Tuning a minibinder against the iron transporter FeoA

The binder covers a face of Burkholderiales FeoA made of several strands, their connecting loops and the edges of nearby helices. It is a 73-residue helical protein that meets this surface with its first and third helices. All structures and outcomes here are computed, each effect coming from a comparison of predicted interfaces rather than a measurement.

Target sequence: MNGAAAAAISLDQLPSHQWATVLDVSRPDEAEERELVLRLTEIGFVPGEVVRIVASGVPGREPLAVRLGHTTFALRRHEAALVRVLPGAAGHG

Starting binder: MLSDEEAEDLVDAYAIQFVNALASGDYEKALNILEKLRREIIRRGVSPRMMREVMKMIEDNKEFLEEWKEEHQ

The predicted pose of the binder on its target:
């Protein structure tokens, strides 16, 4: 229970004031989404990186402004849904 | 000259404006926000590492803007 990656969620479900650590980027079956996964990895969504949602666009709650390390990137919700994160990484102190 | 933390905060403030402009369909404003960030980072000065990271981020977000715009027209 307590050691469970069962707390892992997709990035698009992370509450705005919550830090998380990237676990991985999901691999969809379709070739177009595989290219998206590679782009996310090149941007820096790799295991161990710290992320936080800074804002979501109004109206429609997208795109998301996502802090990744030292800078902030815009993501569509379906792109963020490919990123798996473990919430609370900074709070375990 | 901005510290890394101050530069990160500035980037966050512009990122909030950028995503709201995109959500509202105001693509000219979204582009202007990125250009203003570029000018501010250059004017204020930041560490060489931060300069490289912010300029790359701006280019990545310009690509995102173009894709977003094409999808929503």

Each mutant is built from and compared with the reference, the leading design at that point. Replacements are always in the binder, and FeoA residues are marked as the target's.

Mutant 1 combines Asp12Glu and Met57Ala. Asp12, in helix 1, touches target Val54, pairs with target Arg67 and hydrogen-bonds to target Thr72. Met57, in helix 3, lies against target Thr71, Thr72 and Phe73. Is the mutant predicted to bind worse than the starting design?

Result: No, better, and it becomes the reference. Glu12 gives up the hydrogen bond but forms salt bridges with both target Arg52 and Arg67, and binder Asp9 also engages that Arg67. Ala57 still touches target Thr71 and Phe73. Glutamate's longer reach plausibly helps, though neither replacement is tested alone.

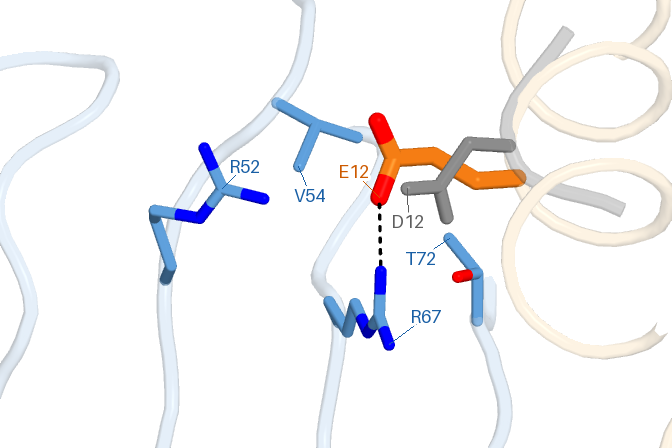
Asp12Glu beside target Arg52, Val54, Arg67 and Thr72, with the old side chain gray, the new one orange and target residues blue. The close-ups each come from a single predicted structure, whose polar contacts are dashed; a bond that most other predictions lack is treated as absent in the text.

Mutant 2 carries Val19Leu and Ala23Leu in helix 1. Val19 rests against target Pro63, Ala65 and Ala74, and Ala23 against target Gly57. What is the expected affinity change?

Result: A large decrease. Leu19 leaves target Ala74 and spreads to Ala55, Ser56 and Leu64, while Leu23 adds target Pro63. More contact need not mean a better fit, and the extra bulk may crowd a close approach.

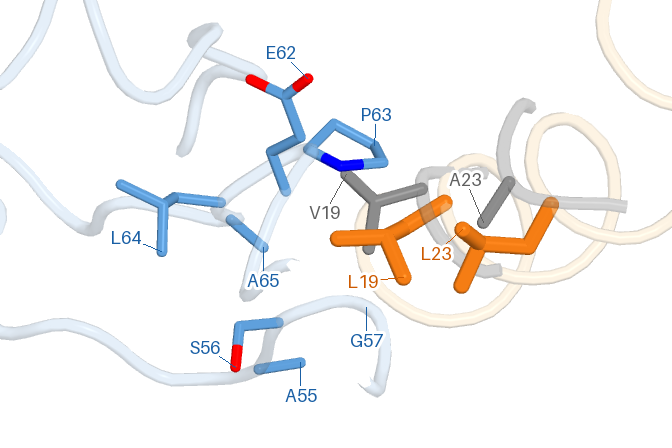
Val19Leu and Ala23Leu with target Ala55, Ser56, Gly57, Pro63 and Ala65.

Mutant 3 has Glu8Lys and Met50Val. Glu8, in helix 1, forms a salt bridge with target Arg67 and a hydrogen bond with target His70, which Met50 grazes from helix 3. Does predicted binding rise?

Result: No, it falls sharply. Lys8 puts a positive charge beside target Arg67, and Val50 has no lasting contact. Trading attraction for repulsion is the likelier cause.

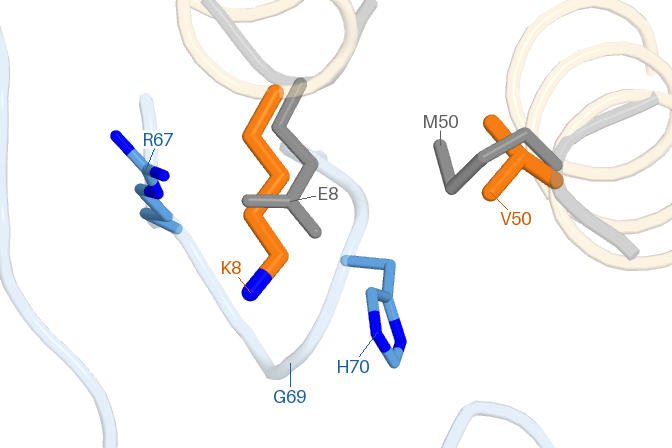
Glu8Lys and Met50Val near target Arg67 and His70.

Mutant 4 makes Glu8Val and Glu12Ala, at the glutamates that between them pair with target Arg52 and Arg67. Is it predicted to bind worse than the reference?

Result: Yes, much worse. Val8 touches target Arg67 and His70 without polar bonds, and Ala12 only brushes target Thr72. Nonpolar contact apparently cannot replace the salt bridges.

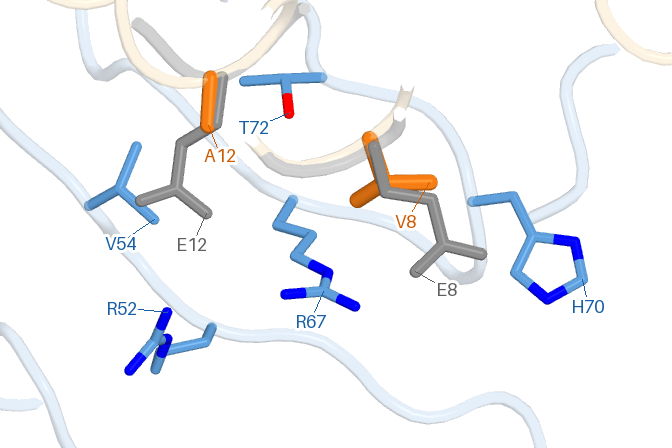
Glu8Val and Glu12Ala with target Arg52, Arg67, His70 and Thr72.

Mutant 5 brings Lys56Arg and Glu71Val to helix 3. Lys56 hydrogen-bonds to the backbone of target Glu42, and Glu71 pairs with target Arg76. How is affinity expected to change?

Result: It drops steeply. Arg56 gains a salt bridge with target Glu42, but Val71 hardly reaches target Arg76, and binder Ala57 loses its contacts. The missing acid, a shift of helix 3, or both could be responsible.

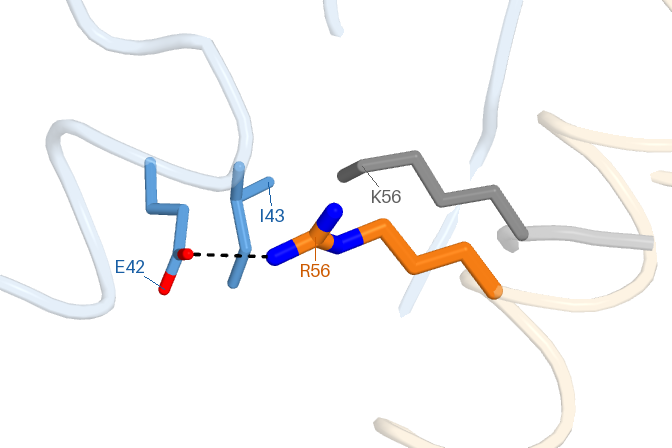
Lys56Arg beside target Glu42 and Ile43.

Mutant 6 joins Glu12Trp with Asn61Gln. Glu12 bridges target Arg52 and Arg67, while Asn61, in helix 3, hydrogen-bonds to the target backbone at Ala74. Does modelled binding strengthen?

Result: No, it weakens greatly. The complex is too uncertain for new contacts to be read. Tryptophan removes a charge and adds bulk, and glutamine may overshoot the backbone, but these are guesses from chemistry.

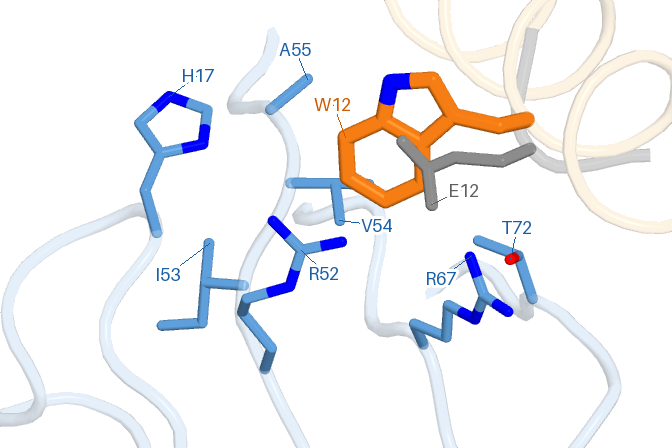
Glu12Trp, laid onto the earlier design's pose, among target Arg52, Val54, Arg67 and Thr72.

Mutant 7 contains Glu12Val and Glu71Asn. Glu12 pairs with target Arg52 and Arg67, and Glu71 with target Arg76. Is its predicted binding weaker than the reference's?

Result: Yes, far weaker, and again the binder cannot be placed reliably. Neutralizing acids at opposite ends of the interface probably loosens both anchors.

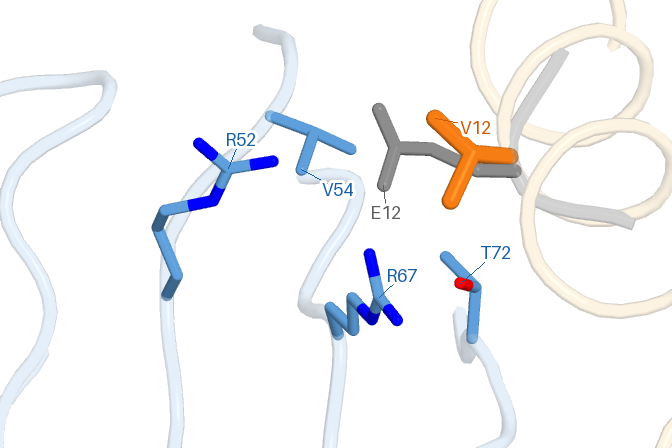
Glu12Val with target Arg52, Val54, Arg67 and Thr72.

Mutant 8 introduces Val11Gly and Asp60Tyr. Val11, in helix 1, skims target Thr72, and Asp60, in helix 3, touches target Phe73. What affinity change is expected?

Result: An increase, so this mutant becomes the reference. Tyr60 lies against target Arg39, Ile43 and Phe73 and hydrogen-bonds to the target backbone at Ala74. Gly11 stays marginal, and binder Met50 settles against target His70. An aromatic ring with a polar tip seems suited to this partly hydrophobic patch, although its effect is not separated from the glycine's.

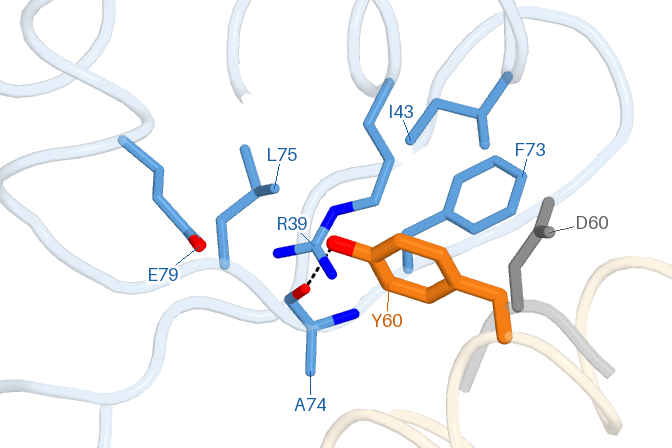
Asp60Tyr with target Arg39, Ile43, Phe73 and Ala74.

Mutant 9 has Arg49Glu and Glu63Gln in helix 3. Arg49 just reaches target His70, and Glu63 has no regular partner. Does predicted binding go up?

Result: No, it stays about level, and the reference is kept. Glu49 makes no stable contact, and Gln63 only grazes target Arg39. Both seem too peripheral for their charges to matter much.

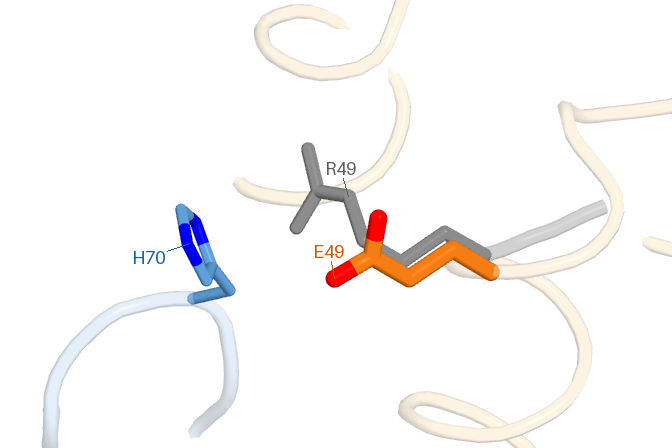
Arg49Glu near target His70.

Mutant 10 pairs Ser24Ala, in helix 1, with Val46Thr, in a loop. Neither original residue keeps contact with the target. Is the mutant predicted to bind worse?

Result: No, it is roughly equivalent. The new side chains also stay clear of the target, and such modest changes presumably leave the fold intact.

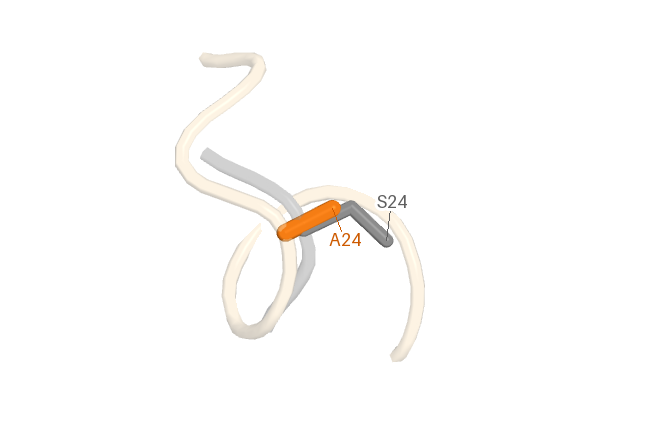
Ser24Ala, with no target residue close enough to be drawn.

Mutant 11 carries Lys36Asn and Glu53Lys. Lys36, in helix 2, is off the interface, and Glu53, in helix 3, brushes target Thr71. What is the expected effect on affinity?

Result: None to speak of. Asn36 stays out of contact, Lys53 lies along target His70 and Thr71, and binder Tyr60 loses touch with target Arg39. Position 53 appears to accept either charge.

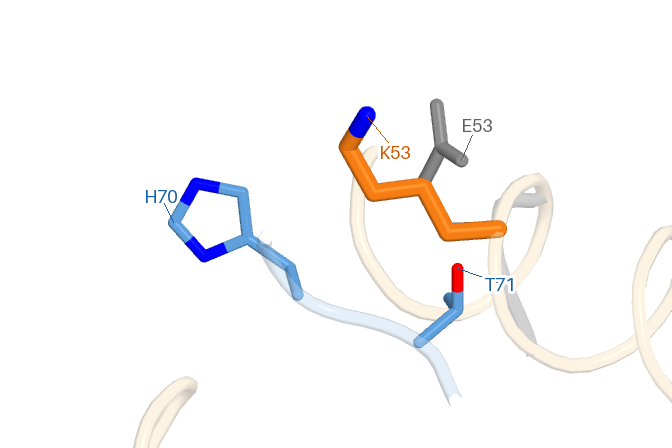
Glu53Lys beside target His70 and Thr71.

Mutant 12 makes Phe18Val and Glu59Arg. Phe18, in helix 1, touches target Ala74, while Glu59, in helix 3, has no consistent partner. Does computed binding rise?

Result: No, it stays essentially flat. Neither new residue engages the target, so the ring seems dispensable, perhaps because other binder residues also cover target Ala74.

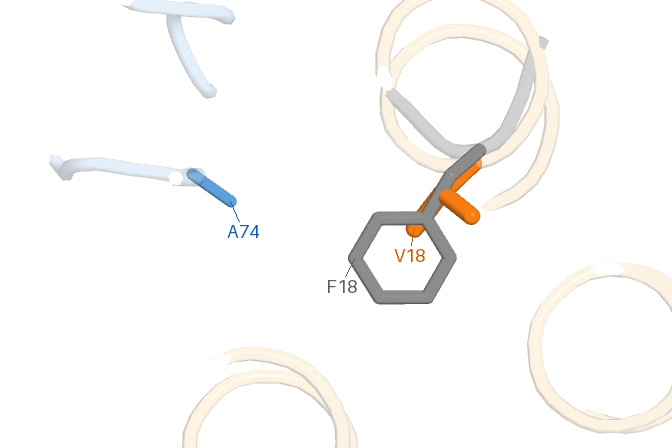
Phe18Val near target Ala74.

Mutant 13 combines Glu53Lys with Glu66Lys in helix 3. Glu53 lightly touches target Thr71, and Glu66 makes no lasting contact. Is it predicted to bind worse than the reference?

Result: No, about equally. Lys53 meets target His70, and Lys66 remains free. Charge reversal seems tolerated where no salt bridge to the target is broken.

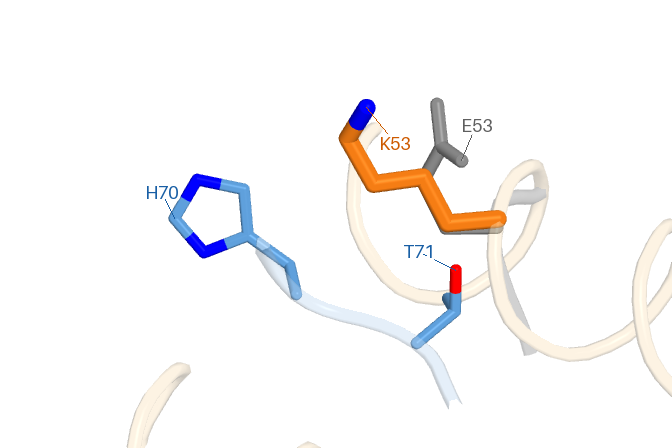
Glu53Lys with target His70 and Thr71.

Mutant 14 has Val19Asp and Ala23Gln. Val19 sits against target Pro63, Ala65 and Ala74, and Ala23 against target Gly57. Which way is affinity expected to move?

Result: Down. Asp19 hydrogen-bonds to the backbone of target Ala65 and Gln23 to target Arg61, but binder Ile16 loses target Ala55. The new bonds may not repay the cost of taking a charge out of water and into a nonpolar site.

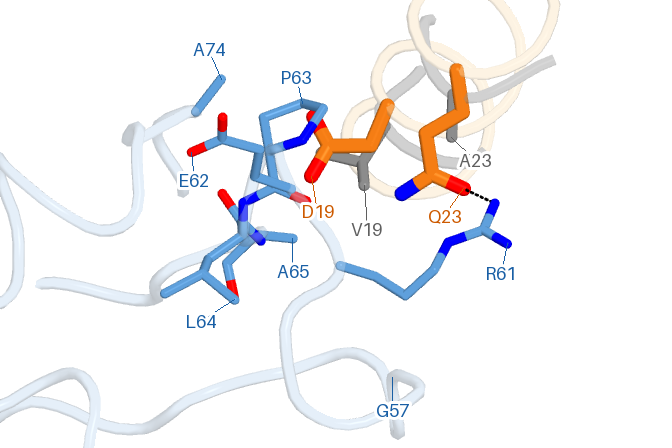
Val19Asp and Ala23Gln with target Gly57, Arg61, Pro63 and Ala65.

Mutant 15 joins Glu8Phe and Phe64Tyr. Glu8 bonds with target Arg67 and His70, and Phe64, in helix 3, lies on target Pro63, Ala74, Leu75 and Arg76. Does predicted binding improve?

Result: No, it falls a long way. Tyr64 keeps those contacts and adds a hydrogen bond to the backbone of target Arg76, whereas Phe8 merely touches target His70. The lost acid is the main suspect, though the tyrosine is not cleared.

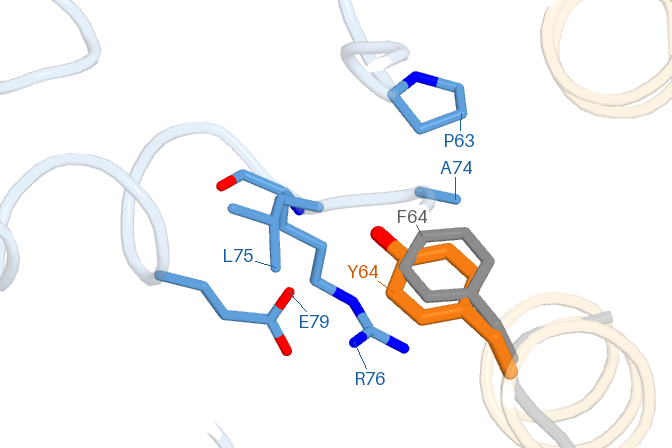
Phe64Tyr with target Pro63, Ala74, Leu75 and Arg76.

Mutant 16 carries Ala15Met and Phe64Leu. Ala15, in helix 1, touches target Thr72, and Phe64 spans target Pro63 and Ala74 through Arg76. Is modelled binding worse than the reference's?

Result: No, it is comparable. Met15 extends to target Phe73 and Ala74, while Leu64 retains only target Ala74 and Arg76. Either both positions are tolerant or a gain offsets a loss.

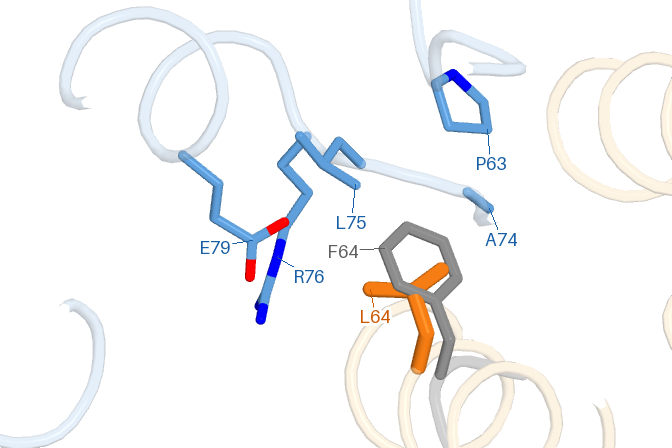
Phe64Leu with target Pro63, Ala74, Leu75 and Arg76.

Mutant 17 combines Val19Tyr and Glu53Lys. Val19 contacts target Pro63, Ala65 and Ala74, and Glu53 grazes target Thr71. What is the expected affinity change?

Result: A large decrease. Tyr19 hydrogen-bonds to the target backbone at Ser56 and Gly57, but binder Ile16 loses target Ala55 and binder Ala23 loses target Gly57. Lys53, touching target His70, is tolerated in mutants 11 and 13, so the likely cause is the tyrosine wedging helix 1 away.

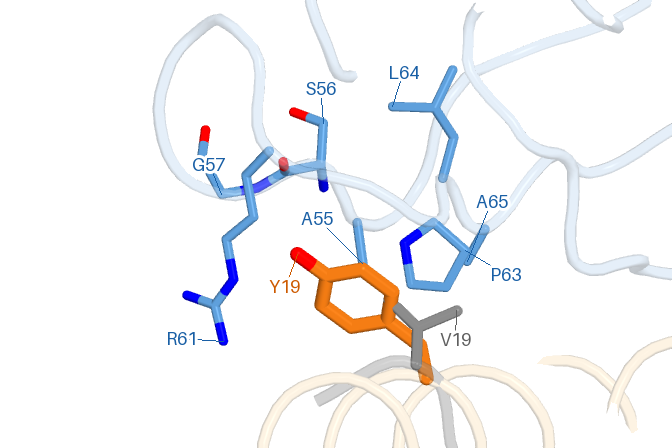
Val19Tyr among target Ala55, Ser56, Gly57, Pro63 and Ala65.

Mutant 18 makes Glu8His and Ala15Gly. Glu8 bonds with target Arg67 and His70, and Ala15 rests on target Thr72. Does predicted binding rise?

Result: No, it falls. His8 touches both of the glutamate's partners without its polar bonds, and Gly15 only skims target Ala65 and Thr72. The missing charge probably matters, and glycine may also loosen the helix.

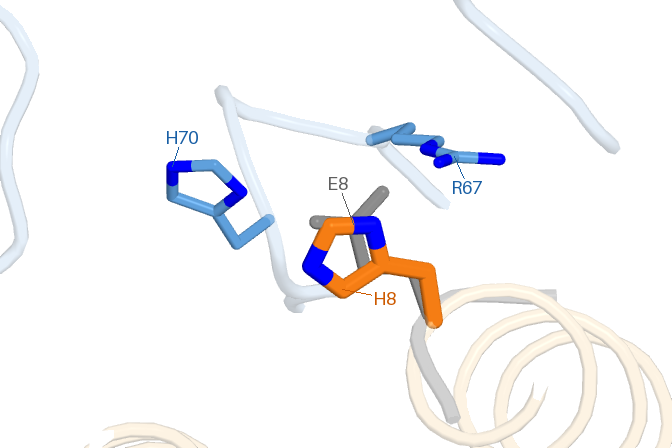
Glu8His beside target Arg67 and His70.

The best design overall is mutant 8, which carries Val11Gly, Asp12Glu, Met57Ala and Asp60Tyr. It is predicted to bind far better than the starting design, with a confidently modelled interface.

Final binder: MLSDEEAEDLGEAYAIQFVNALASGDYEKALNILEKLRREIIRRGVSPRMMREVMKAIEYNKEFLEEWKEEHQ

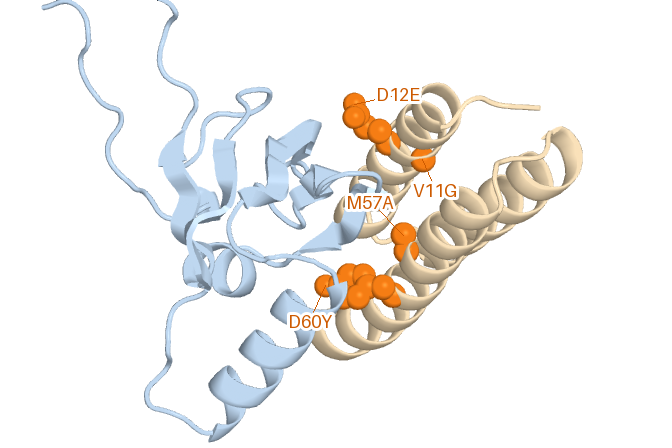
The final complex, with the target pale blue, the binder pale orange and side chains that differ from the start as orange spheres.

The predictions favor a binder that answers the target's arginines with acids: Glu8, Asp9 and Glu12 facing target Arg67 and Arg52, and Glu67 and Glu71 facing target Arg76 and Arg39. Between these groups they favor compact nonpolar residues, especially Val19, with Ala23 beside it. Along helix 3, the preferred design places Tyr60 by target Ile43 and Phe73, Asn61 against the target backbone, and the hydrophobic Phe64 and Trp68 over target Pro63 and Arg76.

Because replacements come in pairs, individual contributions remain inferences, but binder positions 18, 24, 36, 46, 49, 53, 59, 63 and 66 appear tolerant. The predictions argue against removing the acid at binder position 8, 12 or 71, and against bulk or charge at position 19, even when it brings a new hydrogen bond.